The target is a bacterial DUF3892 domain-containing protein: MRATRIRMKNGCSNSYNALEISEIYIEGCDNPGYYEKGVLHDYVTNNPGSIQVNISPYPNLVPATSSRGEKYVRSEPNDTQHDNLLKLPRG

The starting antibody Fv, with each chain numbered sequentially, is: VH: QVQLQQWGAGLLKPSETLSLTCAVYGGPLIGYDWSWIRQPPGKGLEWIGEIDHRGSTNYNPSLKSRVTMSVDTSKNQFSLKVSSVTAADTAVYFCARQILDEDSMDVWGKGTTVTVSS VL: QSVLTQPPSASGTPGQRVSISCSGSSSNIGITVVWWYQQLPGTAPKLLIFGNDKRPSGVPDRFSGSKSGTSASLAISGLRSEDEADYYCAAFDASLKAVVFGTGTKVTVL

A model of the two together, with the target as the first chain:
Amino acid sequence: MRATRIRMKNGCSNSYNALEISEIYIEGCDNPGYYEKGVLHDYVTNNPGSIQVNISPYPNLVPATSSRGEKYVRSEPNDTQHDNLLKLPRG
Amino acid sequence: QVQLQQWGAGLLKPSETLSLTCAVYGGPLIGYDWSWIRQPPGKGLEWIGEIDHRGSTNYNPSLKSRVTMSVDTSKNQFSLKVSSVTAADTAVYFCARQILDEDSMDVWGKGTTVTVSS
Amino acid sequence: QSVLTQPPSASGTPGQRVSISCSGSSSNIGITVVWWYQQLPGTAPKLLIFGNDKRPSGVPDRFSGSKSGTSASLAISGLRSEDEADYYCAAFDASLKAVVFGTGTKVTVL
């Protein structure tokens, strides 16, 4: 499956922090659509490597938890210091 | 690269309002929380509160009734007011950038010494 | 009534290992992360450790952090005279909805 678009929290449309993503569009499955980040966090925790971010080099979508316990997701780290998830089209 | 510059009146009388401002250089307000921390002479650190670019605030419960924080996105600044000051409010006050997903403060202002005297 | 408790002082000779404990609770360290500051006299705190055990760029690897249960520890290996400073742990407390700092530890190099 691939993550192809992101929705940001209200007032965060210009943010470059993954915690401020609300929903992510998933394709390559039976029900393509937007999924809440907490749902995706639990899914990729139980299914590592199941979803890639649709920007080269196509890193895995991986679970993350903030210091305050908010579940979210980010791109698996690579040699670039940029989170590819935040580079996806927004809308 | 990101630098914080802070200013405000350093000498107050009891019952006055403390007012401090912090300007953010070399980076955006959006994507972070912005905090104030104080340190009384010879004592430890006390977190005062946090504000984001939308103006959403969270204050230390011990100070909440007297504290107001604000943000000016057009100037890339955030501010602190503490009302009804007493000698117990004498401290060095720091502004800081707070990382949303880690809560740690990674960039600090140099501090402003505030003295409340009679 | 500090939420995070640290020993008031710790000491060692050059080259020794010094450890600083930070005791919290199930409302803070038990369910969140811990971070650590070094504060030299007359300066702002400097972030040493974040996310329990991670070092910011520029912090030497002789500084290490750990967390177990409701407690955390900062270790300074290969102690140097420039490590003489105050050290503070910090965490978010979910019950208070506030960042809380430890009571502070003064490290002395003998």

All structures and binding effects described here are predicted by computation, and none has been measured in a laboratory.

The first mutant, compared with the starting design as the reference, carries heavy-chain Leu100Val in CDR-H3, where the leucine rests against target Asn17 and Glu20. The result is a predicted loss, and leucine stays. No reliable bound structure emerges, but valine may be too short to reach the surface that leucine covers.

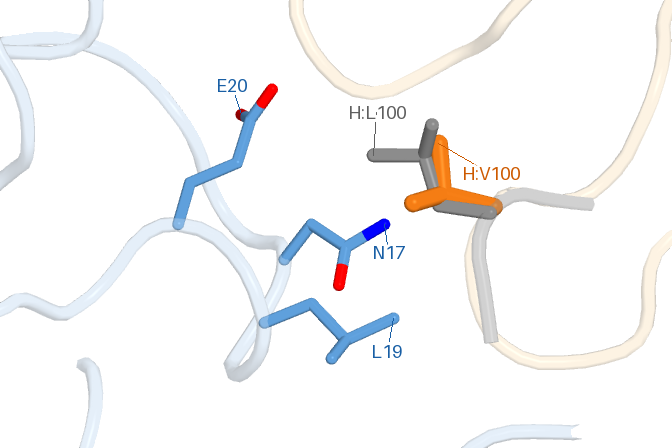
Heavy-chain Leu100Val is shown with the old side chain in gray, the new one in orange, and target Asn17, Leu19 and Glu20 in blue. These views use one predicted model apiece and draw its polar contacts as dashes; a bond that most other predictions lack is treated as absent in the text.

Light-chain Phe92Trp enlarges a CDR-L3 ring that lies against target Arg68. The substitution is computed to be favorable and enters the reference. Tryptophan meets the same arginine, and its broader, electron-rich ring probably makes a better partner for the positively charged side chain.

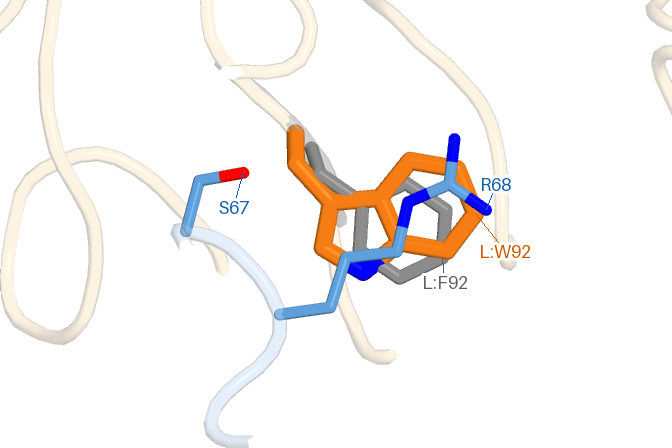
Light-chain Phe92Trp appears beside target Ser67 and Arg68.

Heavy-chain Glu50Asp/His53Thr alters CDR-H2, where Glu50 forms a salt bridge with target Arg68, and His53 hydrogen-bonds to the backbone of target Gly11 and touches Cys12. A large loss is predicted, so neither substitution is kept. The complex cannot be modelled with confidence. Both shorter side chains may fall short of their partners, but their effects cannot be separated.

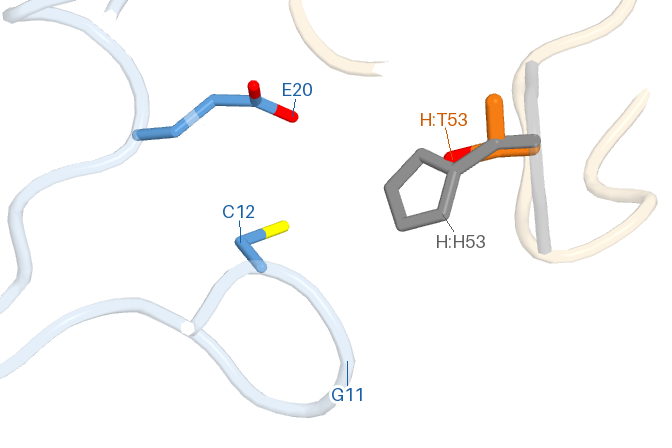
Heavy-chain His53Thr is overlaid on the reference pose with target Gly11, Cys12 and Glu20.

In light-chain Trp92Asp, a small acid replaces the ring covering target Arg68. This is predicted to be very harmful, and tryptophan remains. The mutant's binding geometry is uncertain. Since aspartate could in principle pair with arginine, the outcome suggests that this position needs aromatic surface more than opposite charge.

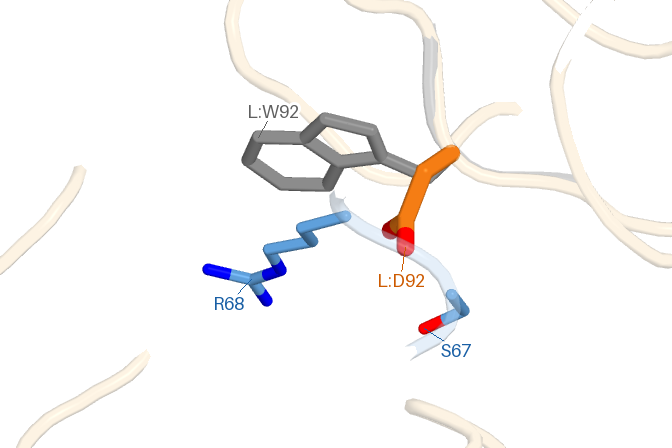
Light-chain Trp92Asp is superimposed on the reference pose near target Ser67 and Arg68.

Heavy-chain Glu50Leu puts a hydrocarbon in place of the carboxylate paired with target Arg68. It is computed to be strongly unfavorable and is set aside. There is no dependable model of the new contacts, but leucine cannot form a salt bridge, which is the likely cost.

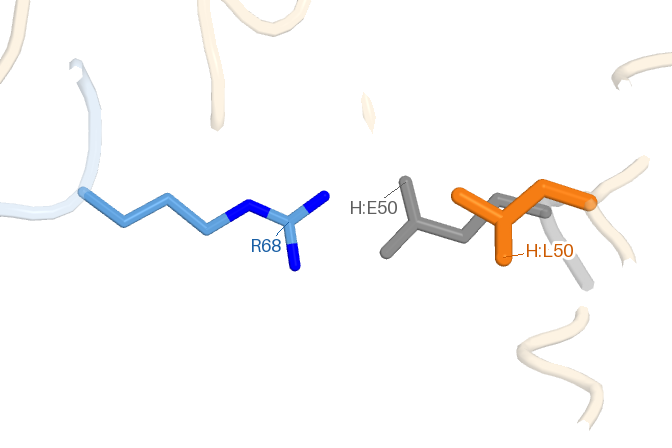
Heavy-chain Glu50Leu is drawn with target Arg68.

Heavy-chain Ile30Val trims a CDR-H1 side chain that sits against target Cys12, Asn14 and Ser15. A predicted gain makes this mutant the reference. Valine still meets Asn14 and Ser15 but no longer Cys12. The smaller residue may settle more easily against this loop, although the contacts alone do not explain the gain.

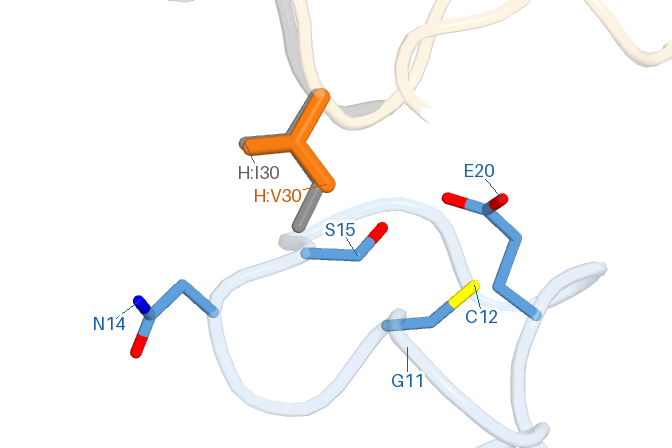
Heavy-chain Ile30Val is seen among target Gly11, Cys12, Asn14, Ser15 and Glu20.

Heavy-chain Glu102Thr removes a CDR-H3 charge that only grazes target Ser67. The substitution is predicted to be harmless but offers no clear advantage, so the reference keeps glutamate. Threonine is just as peripheral, which may explain the indifference, even though neighboring heavy-chain Asp101 loses its contact with target Ser66.

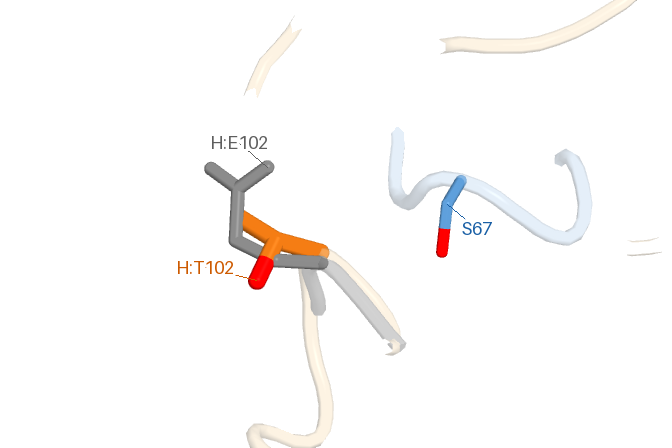
Heavy-chain Glu102Thr appears with target Ser67.

Heavy-chain Asp103Leu replaces a CDR-H3 residue that hydrogen-bonds to target Ser67 and lies against Arg68 in a salt bridge. The predicted loss is large, and aspartate is retained. No trustworthy bound arrangement is obtained. Leucine has a similar branched shape, so the missing charge and hydrogen bonding probably account for the difference.

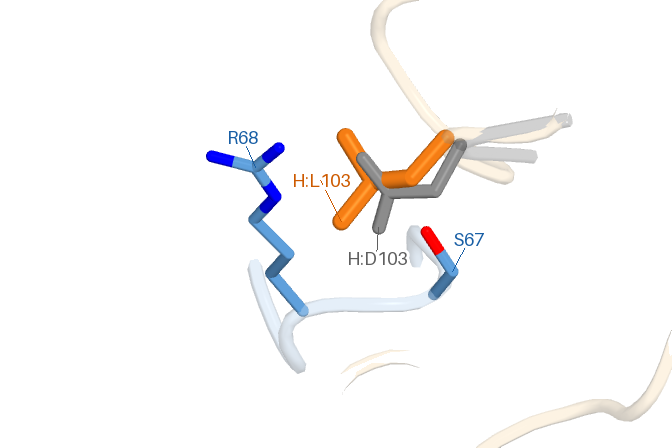
Heavy-chain Asp103Leu is laid over the reference pose beside target Ser67 and Arg68.

Heavy-chain Asp101Gln changes a CDR-H3 residue that touches target Ser66, hydrogen-bonds to Tyr72 and holds Ser67 through its backbone. This is predicted to be helpful and is carried forward. Glutamine preserves the backbone bonding but trades the other contacts for a hydrogen bond to target Asn17 and packing against Leu19, plausibly because the longer, neutral amide can reach that loop. Nearby, the backbone of heavy-chain Gly31 gains a hydrogen bond to target Asn17, while heavy-chain Val30 and Leu100 ease away from target Asn14 and Asn17, respectively.

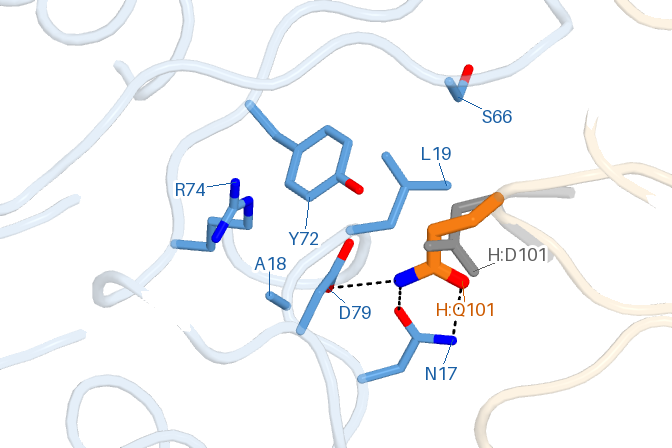
Heavy-chain Asp101Gln is shown with target Asn17, Ala18, Leu19, Ser66, Tyr72, Arg74 and Asp79.

Heavy-chain Asp33Tyr/Glu102Thr replaces two acids in marginal contact with the target, Asp33 of CDR-H1 with Arg68 and Glu102 with Ser67. The pair is computed to be favorable, and both join the reference. Tyr33 lies against target Arg68 and hydrogen-bonds to it, Thr102 stays at the margin, and heavy-chain Leu100 gains contact with target Asn17 and Leu19. Because Glu102Thr alone was neutral in an earlier background, the tyrosine is the likelier source of the gain.

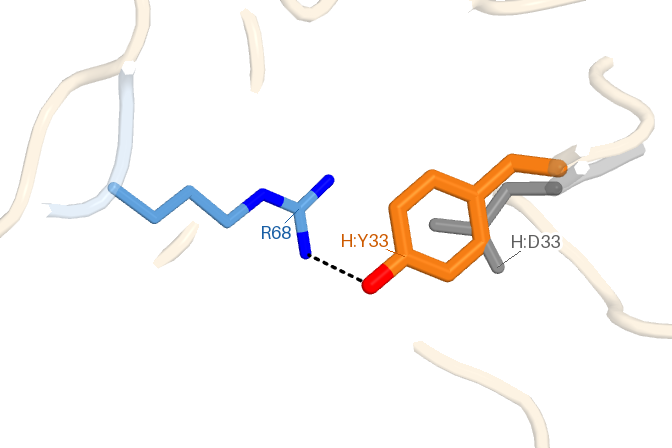
Heavy-chain Asp33Tyr is pictured next to target Arg68.

In heavy-chain Gln98Lys/Thr102Asp, the original CDR-H3 residues merely brush target Arg68 and Ser67, respectively. Together the substitutions bring a large predicted loss, and both are dropped. Lys98 places a positive charge close to the arginine, while Asp102 remains peripheral. Repulsion is the likely cause, especially as position 102 has already tolerated an acid, though the lysine is not tested alone.

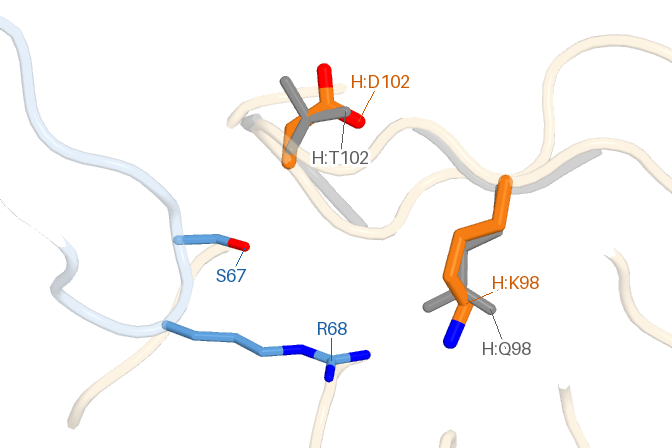
Heavy-chain Gln98Lys/Thr102Asp is drawn alongside target Ser67 and Arg68.

Heavy-chain Glu50Arg reverses the charge of a salt-bridge partner of target Arg68. The mutant is computed to be highly unfavorable, leaving the reference unchanged. Its placement on the target is unresolved, but bulk and like charge could both interfere. Taken with the leucine and aspartate mutants, it suggests a need for negative charge here, perhaps at glutamate's full reach.

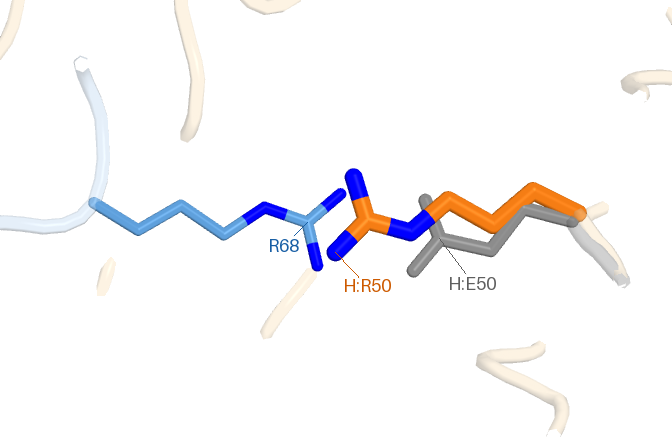
Heavy-chain Glu50Arg is overlaid on the reference pose with target Arg68.

Heavy-chain Gly31Arg adds a long side chain to a CDR-H1 residue whose backbone hydrogen-bonds to target Asn17 and Glu20. It is predicted to be very harmful, and glycine stays. Arginine contacts target Tyr16 and Asn17 and keeps the backbone bond to Asn17, but the bond to Glu20 disappears. Heavy-chain Val30 and Leu100 also lose touch with target Ser15 and Leu19, respectively, suggesting that the added bulk disturbs a close fit.

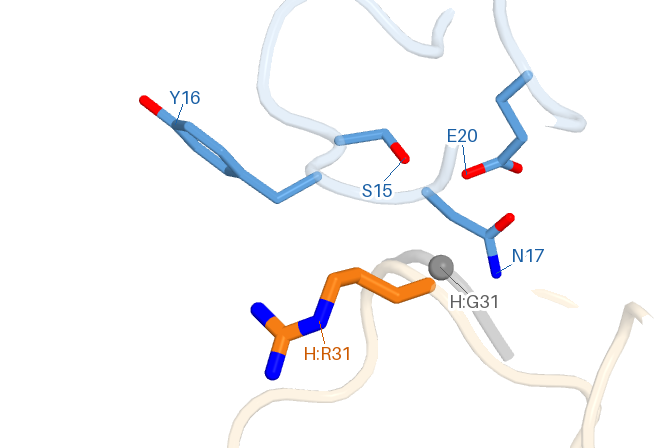
Heavy-chain Gly31Arg appears among target Ser15, Tyr16, Asn17 and Glu20.

Light-chain Thr32Ser removes a methyl group from a CDR-L1 residue that hydrogen-bonds to the backbone of target Ser67. Predicted binding is essentially unchanged, and the reference retains threonine. Serine makes the same bond, so the methyl group appears dispensable.

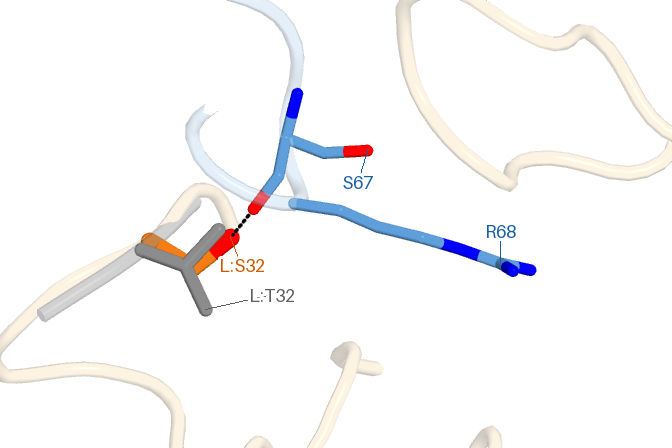
Light-chain Thr32Ser is shown near target Ser67 and Arg68.

Heavy-chain Asp103Lys puts a base where aspartate hydrogen-bonds to target Ser67 and pairs with Arg68. A large predicted loss follows, and the reference stands. The new contacts cannot be assigned reliably. As with leucine at this position, loss of the salt bridge is a likely cause, and lysine may also repel the arginine.

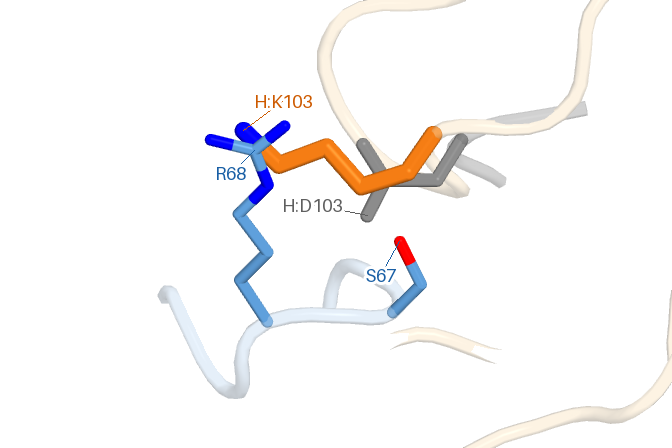
Heavy-chain Asp103Lys is superimposed on the reference pose with target Ser67 and Arg68.

Heavy-chain Arg54Tyr changes a CDR-H2 residue that hydrogen-bonds to the backbone of target Asn10 and rests on Gly11. The substitution is computed to be unfavorable and is not adopted. Tyrosine bonds to the backbone of target Asn10, Gly11 and Cys12 and lies against the latter two, so its own contacts do not explain the loss. The cost may arise elsewhere, as heavy-chain Leu100 and Gln101 lose their packing against target Asn17 and Leu19, respectively.

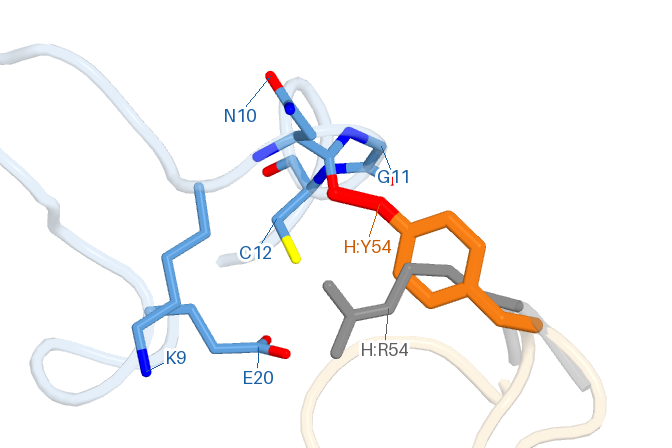
Heavy-chain Arg54Tyr is seen with target Lys9, Asn10, Gly11, Cys12 and Glu20.

The best design overall combines heavy-chain Ile30Val/Asp33Tyr/Asp101Gln/Glu102Thr with light-chain Phe92Trp, for a large predicted gain over the start: VH: QVQLQQWGAGLLKPSETLSLTCAVYGGPLVGYYWSWIRQPPGKGLEWIGEIDHRGSTNYNPSLKSRVTMSVDTSKNQFSLKVSSVTAADTAVYFCARQILQTDSMDVWGKGTTVTVSS VL: QSVLTQPPSASGTPGQRVSISCSGSSSNIGITVVWWYQQLPGTAPKLLIFGNDKRPSGVPDRFSGSKSGTSASLAISGLRSEDEADYYCAAWDASLKAVVFGTGTKVTVL

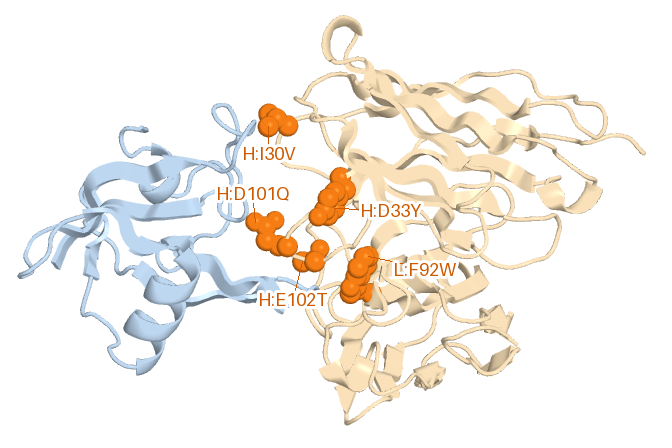
The whole final complex shows the target in pale blue and the binder in pale orange, with side chains that differ from the start as orange spheres.

The predictions favor a binder that surrounds target Arg68 with acids and aromatic rings: heavy-chain Glu50 and Asp103 for salt bridges, and light-chain Trp92 and probably heavy-chain Tyr33 for packing. Target Ser67 is held by hydrogen bonds from heavy-chain Asp103, the backbone of heavy-chain Gln101, and either threonine or serine at light-chain position 32. Heavy-chain position 102 is peripheral and accepts glutamate or threonine.

Along the target loop from Asn10 to Glu20, the predictions favor a close fit by the heavy chain, with compact Val30 and Gly31, leucine's reach at 100, and a long neutral amide at 101, which in the final model bonds to target Asn17 and Asp79. Heavy-chain His53 and Arg54 supply hydrogen bonds to the loop's backbone. The predictions argue against removing the acids that pair with target Arg68, placing positive charge beside it, exchanging its aromatic cover for an acid, or crowding heavy-chain position 31. Added local contacts, as with tyrosine at heavy-chain position 54, need not improve predicted binding when packing elsewhere gives way.